The target is a MarR family transcriptional regulator from Halococcus, possibly just one domain of it: MSDVVELGVSLLANLDDDELDLATAIDRLETVTSDPHTTRTILDTAEKRGIIERADGRIRVRSGGFVRFERDVVTREGEFTCRRCGASITTGYFVQFDAGEHGPFGSSCIRKVIGRR

The starting binder was a 119-residue nanobody: QVQLVESGGGLVQAGGTLKLSCAASGSISSFNIMAWYRQAPGKQRELVASITGGGTTHYADSVKGRFTISKDNAENTLYLRMNSLKPEDTAVYYCKAVRFYLRGSPVYWGQGTQVTVSS

Predicted structure:
Amino acid sequence: MSDVVELGVSLLANLDDDELDLATAIDRLETVTSDPHTTRTILDTAEKRGIIERADGRIRVRSGGFVRFERDVVTREGEFTCRRCGASITTGYFVQFDAGEHGPFGSSCIRKVIGRR
Amino acid sequence: QVQLVESGGGLVQAGGTLKLSCAASGSISSFNIMAWYRQAPGKQRELVASITGGGTTHYADSVKGRFTISKDNAENTLYLRMNSLKPEDTAVYYCKAVRFYLRGSPVYWGQGTQVTVSS
Repeated sequence: MSDVVELGVSLLANLDDDELDLATAIDRLETVTSDPHTTRTILDTAEKRGIIERADGRIRVRSGGFVRFERDVVTREGEFTCRRCGASITTGYFVQFDAGEHGPFGSSCIRKVIGRR
Repeated sequence: QVQLVESGGGLVQAGGTLKLSCAASGSISSFNIMAWYRQAPGKQRELVASITGGGTTHYADSVKGRFTISKDNAENTLYLRMNSLKPEDTAVYYCKAVRFYLRGSPVYWGQGTQVTVSS
């Protein structure tokens, strides 16, 4: 069982992007895991479930999900390190997926991780 | 338990170059993020650059194009190459390493190395 795999698949399932570079997708998945084997498992699982399609170094997102900030993002005050960029932050943003919570991020970094402008 | 030790700081003329090293007492391949921070007198500690376990880098706007973060997993060392140094880069530079666990995210800091850029 891998809670990390289900979290990564949830991230991919809820990207706002229609399509993105594989490298960009891997960069976003690095916020979930630093292990290349786990990253491969996430991508393989998402593809087998029809959440993504891979071709020519690109990923098409097939799920149609998206993050609603008012519903799906909570903030907490504390001392955090942003999972995307490593910055020290005092307000952490956390995305609430069915598979679990993902974060913390700074406010600009959470948008980049989920593909929101 | 991992210890981080910075070196390579010193006094340099504006426009000069320095390379900082951060030697870890253990494997760095398991860290999710390694980073350089700096703290100038009277200022808060700020992120300078970070690198993920997969090699993705991020830079503060004030150093972008002048500084390069890198790591060597075999030598368990993080680097910061600083070109075109300016007096405003004067600070104590700290190495940071973070591993994200499901519960808890231990953070390791070095003791810092002084960089002084004279005009």

The site took in target residues T81 to S88, where two strands flank the loop R83, R84 and C85. It also included the helical residues D3, V4, L7, D27 and E30 to V32, and the loop residues T33, S34 and P104.

All structures and binding effects here were predicted from computer-generated interfaces, and none was measured. Numbering runs sequentially along each chain and follows no antibody scheme.

## Variant 1: S50T+G53S

These replacements enlarged two CDR2 residues in the starting nanobody, which had no reliable pose on the target. Once S50T+G53S was introduced, the binder became weaker in the prediction, and the pair was dropped. The variant could not be placed reliably either, so no contacts explained the loss.

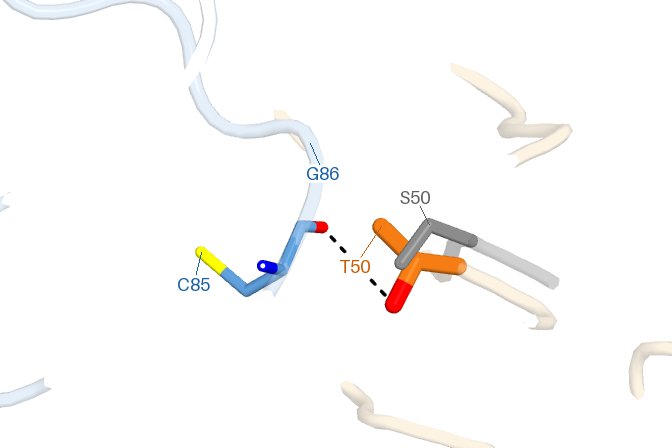
S50T near target C85 and G86, with the old side chain gray, the new one orange and target residues blue. Only one of the repeated predictions is pictured each time, with dashes for its possible hydrogen bonds; the discussion ignores those that don't recur across predictions.

## Variant 2: I33V+T52I

This pair trimmed I33 in CDR1 and removed the hydroxyl of T52 in CDR2, both with unknown contacts. In the I33V+T52I variant, predicted recognition of the target was poorer than in the starting design, which was retained. The pose remained uncertain, as did the cause.

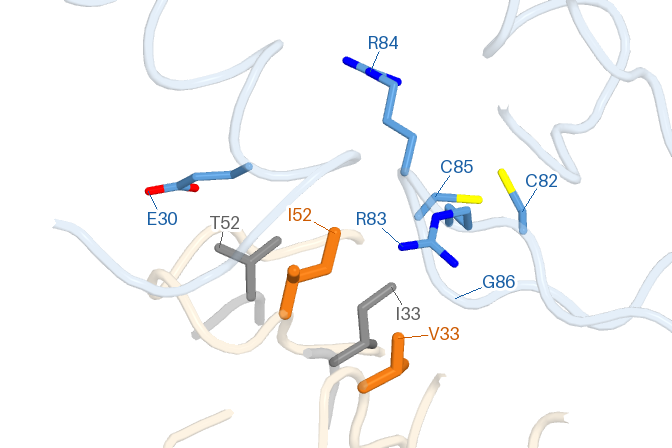
I33V+T52I with target E30 and C82 to G86.

## Variant 3: V107N

V107 in CDR3, also without established contacts, traded its hydrophobic side chain for an amide. Given V107N, predicted binding rose, and this became the best design so far. The nanobody now had a credible pose, with N107 hydrogen bonded to target T81. Valine's side chain cannot make that bond, so a polar partner for T81 probably helped.

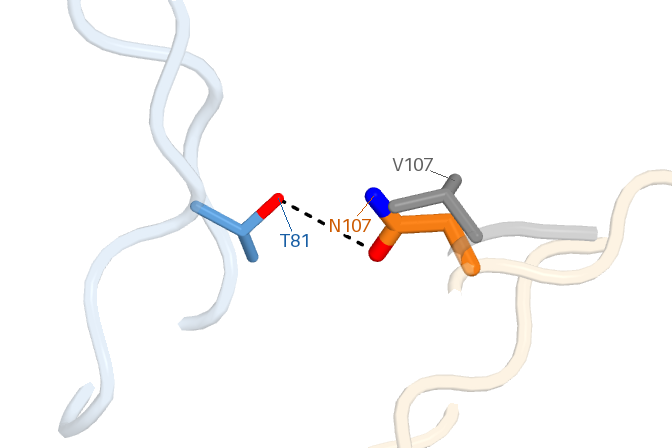
V107N beside target T81.

## Variant 4: R103L

R103 in CDR3 had no consistent contact with the target. When R103L was evaluated, the resulting binder was predicted to be about as tight as the best design so far, and it was not adopted. L103 found no steady partner either. Elsewhere, framework Y37 gained packing against target S88, while binder S30 lost its bond to target S34 and binder L102 left target V4. These shifts may have cancelled out.

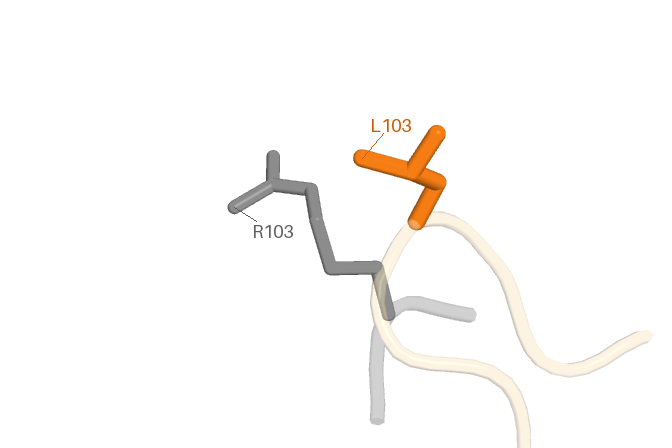
R103L, with no target residue close enough to draw.

## Variant 5: G53S

G53 in CDR2 only grazed target E30. Binding was evaluated for G53S, which hurt it in the prediction. No dependable pose remained. Glycine takes little room and allows unusual backbone angles, and the loop may have needed either property.

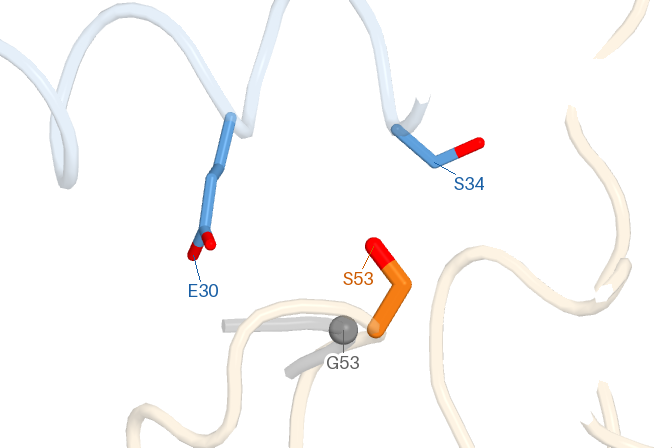
G53S near target E30 and S34.

## Variant 6: H58N+V98I

H58 in CDR2 rested against target R84 and C85, and V98 in CDR3 against target T81. With H58N+V98I, the modelled association seemed to deteriorate. The pose became uncertain. Losing the histidine ring or crowding T81 could have been responsible, but the pair did not separate these effects.

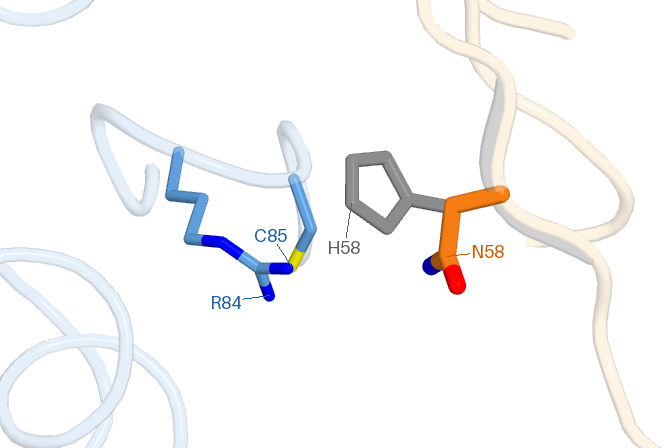
H58N laid onto the earlier design's pose, with target R84 and C85.

## Variant 7: F100S

F100 in CDR3 lay against target R83. Once F100S was introduced, the binder became far weaker in the prediction. It also lost its defined pose. An aromatic ring offers arginine a broad, flat surface, which little serine presumably could not replace.

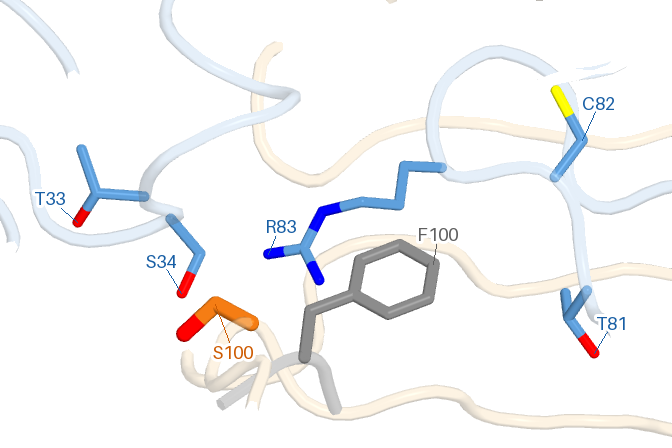
F100S laid onto the earlier design's pose, with target T33, S34 and T81 to R83.

## Variant 8: S30Q

S30 in CDR1 hydrogen bonded to target S34 through its own backbone. In the S30Q variant, predicted recognition was far poorer than in the best design so far. No trustworthy pose emerged. Glutamine has the same backbone groups, so the old contact did not explain the drop.

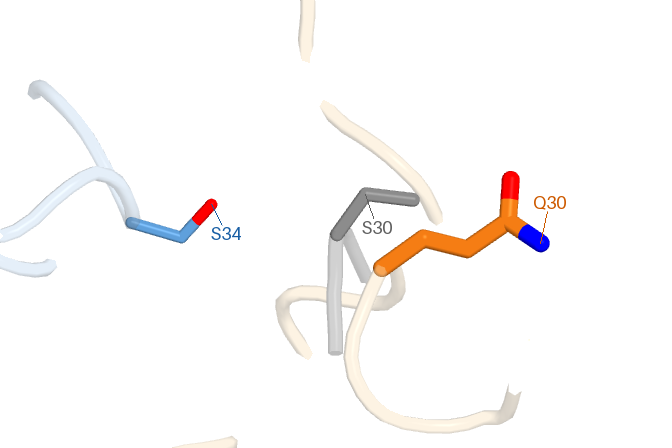
S30Q beside target S34.

## Variant 9: F100L

Here binder F100, the partner of target R83, became leucine. Given F100L, computed binding dropped sharply. The nanobody could no longer be placed with confidence. Hydrophobicity alone was apparently insufficient, which suggested that the ring's size or flatness mattered.

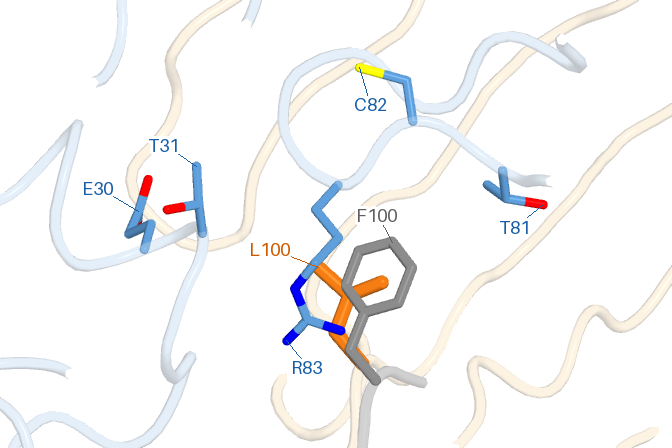
F100L with target E30, T31 and T81 to R83.

## Variant 10: H58N+F100Y

Both old residues leaned on one target loop, H58 on R84 and C85, and F100 on R83. When H58N+F100Y was evaluated, the resulting binder was predicted to be looser than the best design so far. Its pose was unresolved, and neither the lost ring nor the added hydroxyl could be singled out.

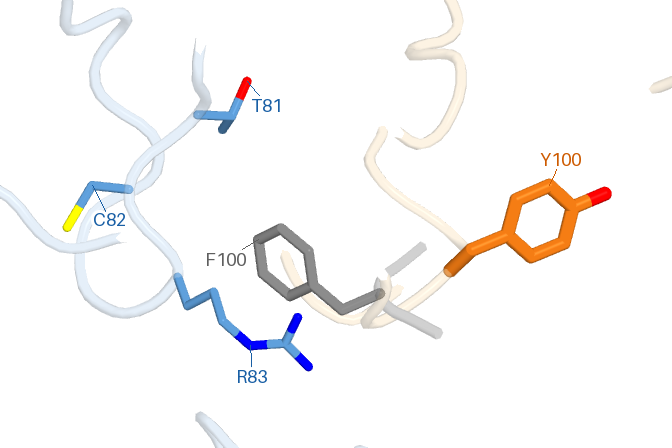
F100Y laid onto the earlier design's pose, with target T81 to R83.

## Variant 11: I33Y+H58Y

Binder I33 touched target C85 and G86, while binder H58 met R84 and C85. Binding was evaluated for I33Y+H58Y, which was predicted to hurt it badly. There was no convincing pose. Two tyrosines may have been too bulky around the same short loop.

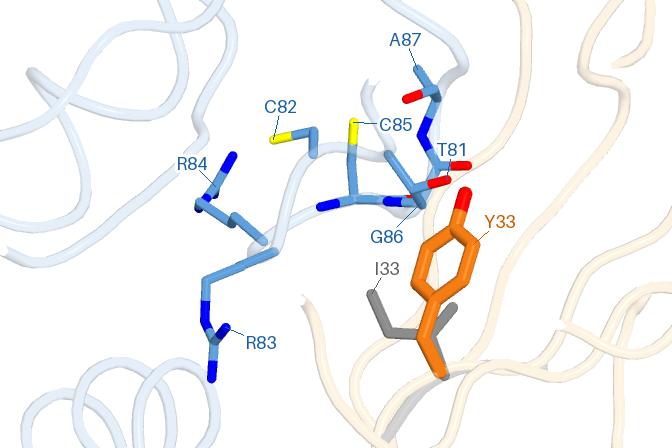
I33Y laid onto the earlier design's pose, with target T81 to A87.

## Variant 12: S50M+Y101D

Binder S50 hydrogen bonded to the backbone of target C85, and Y101 in CDR3 brushed target R83. With S50M+Y101D, the modelled association seemed to deteriorate greatly. New contacts could not be assigned. Methionine lacks serine's hydroxyl and needs more room, a plausible cost, though the aspartate may also have contributed.

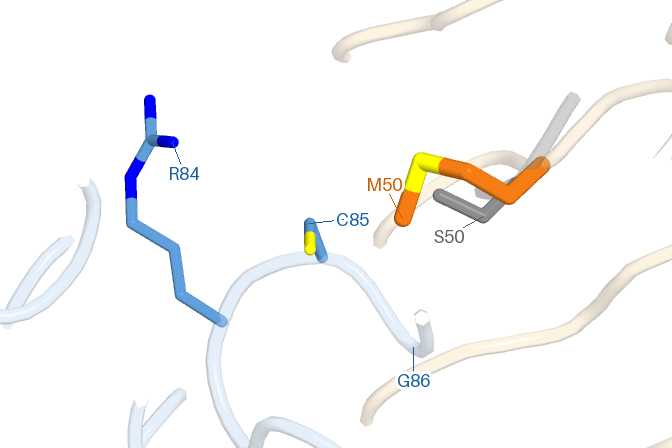
S50M near target R84, C85 and G86.

## Variant 13: R103L+P106E

In the V107N design, neither R103 nor P106 of CDR3 touched the target consistently. Once R103L+P106E was introduced, the binder became far tighter in the prediction, and both replacements were carried forward.

Neither new residue made steady contact. However, binder Y37 gained packing against target A87 and S88, and binder K96 bonded to the backbone of target G86. The binder's S30 and L102 contacts were lost, as with R103L alone. Since that single replacement had been neutral, P106E seemed to make the difference, by itself or together with L103. Removing proline may have let CDR3 settle differently.

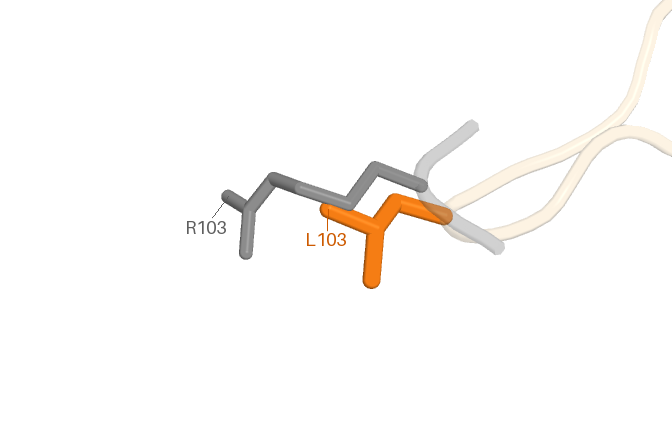
R103L, with no target residue within drawing range.

## Variant 14: S50Y+V98Y

Binder S50 still bonded to the backbone of target C85, and binder V98 sat against target T81. In the S50Y+V98Y variant, predicted recognition was much poorer than in the best design so far. No reliable pose survived, perhaps because one or both rings overfilled spaces suited to small residues.

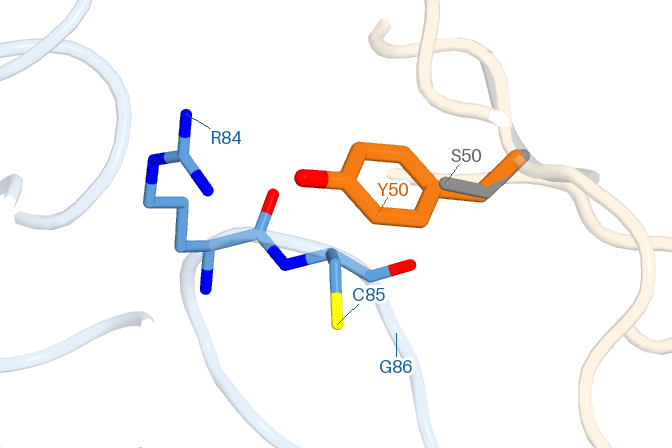
S50Y laid onto the earlier design's pose, with target R84 to G86.

## Variant 15: F100Y

Binder F100 now packed against both T81 and R83 of the target. Given F100Y, predicted binding dropped steeply. Y100 stayed against R83 and bonded to the T81 backbone, but the surrounding interface shifted. Binder I33 moved from target C85 to R83, binder L47 and T56 gained contacts, and binder G54 and K96 lost bonds to target E30 and G86, respectively. Accommodating the hydroxyl may have cost more than its new bond returned.

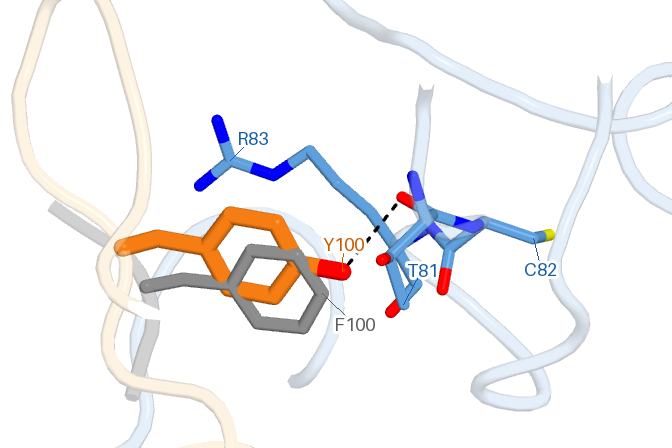
F100Y with target T81, C82 and R83.

## Variant 16: H58W

Binder H58 spanned target R84 and C85. When H58W was evaluated, the resulting binder was predicted to be far looser than the best design so far. W58 kept only the C85 contact, and binder Y37 lost its packing on target S88. The larger ring probably fitted the loop less well.

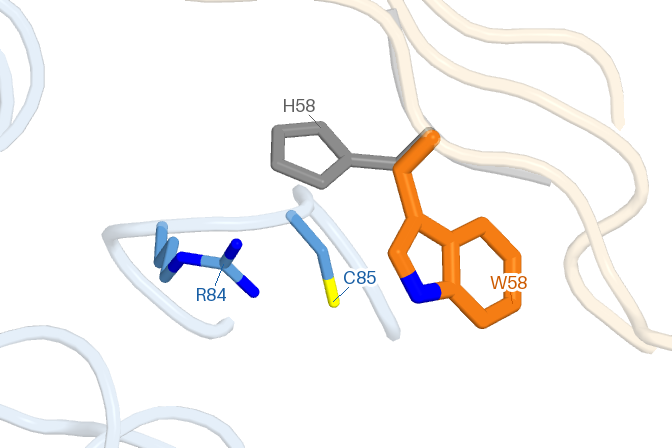
H58W beside target R84 and C85.

## Variant 17: G53D

Binder G53 made only glancing contact with target E30. Binding was evaluated for G53D, which was predicted to hurt it. D53 skimmed target E30 and S34, while binder Y37 lost packing on target S88 and binder K96 lost a bond to target T81. Repulsion from E30 was possible, but neutral serine had also fared worse, making a need for glycine the simpler inference.

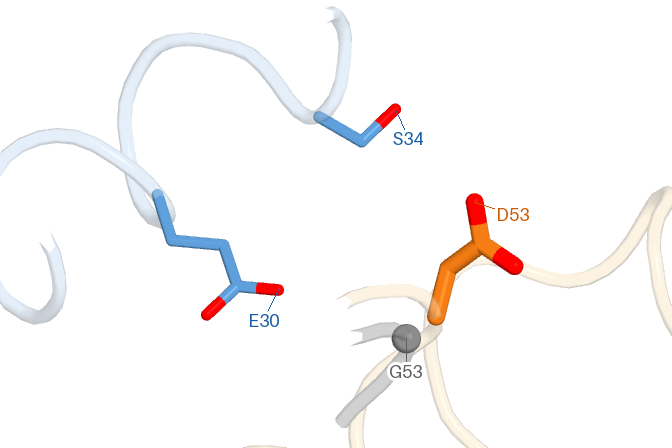
G53D near target E30 and S34.

## Variant 18: G104R+S105N

In CDR3, G104 lightly touched target R83, and S105 just reached target T81. With G104R+S105N, the modelled association seemed to improve, and the pair was kept.

R104 still only grazed R83, but N105 hydrogen bonded to both R83 and the T81 backbone. Binder I33 shifted from target C85 to R83, binder L47 and F100 gained packing on target G86 and T31, respectively, and binder K96 lost bonds to target G86 and S88. Asparagine's longer reach offered a plausible explanation, although neither replacement was tested alone.

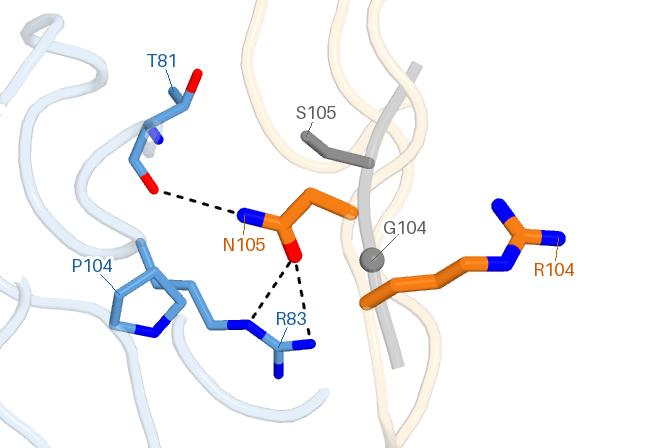
G104R+S105N with target T81, R83 and P104.

## Variant 19: S30E+G54E

Binder S30 was in faint contact with target S34, and the backbone of G54 in CDR2 bonded to target E30. Once S30E+G54E was introduced, the binder became far weaker in the prediction, and the pair was discarded. Its pose was unclear. An acid beside target E30, the lost glycine or a longer side chain at binder position 30 could each have contributed.

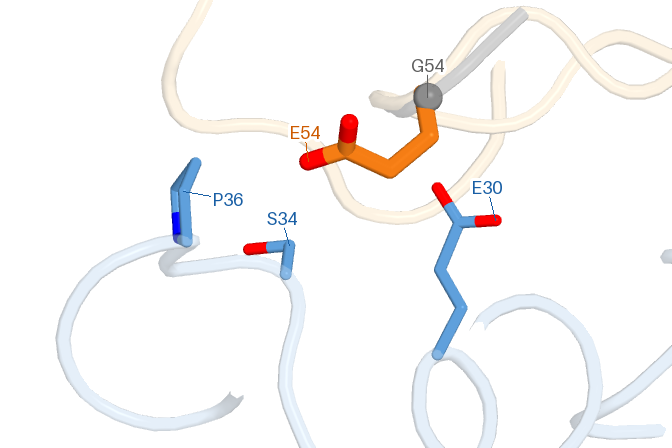
G54E near target E30, S34 and P36.

## The final design

The best design overall came from variant 18 and carried R103L+G104R+S105N+P106E+V107N: QVQLVESGGGLVQAGGTLKLSCAASGSISSFNIMAWYRQAPGKQRELVASITGGGTTHYADSVKGRFTISKDNAENTLYLRMNSLKPEDTAVYYCKAVRFYLLRNENYWGQGTQVTVSS

It was predicted to bind far better than the starting nanobody, with moderate confidence in the modelled interface.

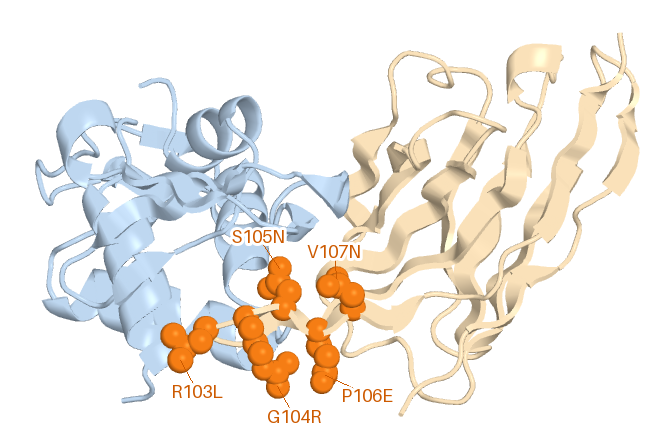
The final complex, with the target pale blue, the binder pale orange and side chains that differ from the start as orange spheres.

## What this target wants

The predictions favored a binder that surrounds target T81 to S88. In CDR3, that meant phenylalanine at 100 against target R83 and T31, where serine, leucine and tyrosine all fared much worse. It also meant polar partners for target T81: N107, which helped alone, N105, which arrived in a favorable pair, and the original K96. Glutamate in place of P106 was favored alongside L103, apparently indirectly.

Around target R83 to G86, the predictions preferred the binder's existing hydrophobic I33, small hydroxyl-bearing S50 and compact H58 ring, though only H58 was changed alone. Framework Y37 and L47 covered target C85 to S88. On the helices, binder T52 and G54 bonded to target E30, binder T56 to target D27, and binder L102 packed against target D3 and V4. These supporting contacts were never tested individually.

The predictions argued for keeping glycine at binder position 53 and serine at 30, and for avoiding extra bulk against the target loop and, more tentatively, acids near target E30.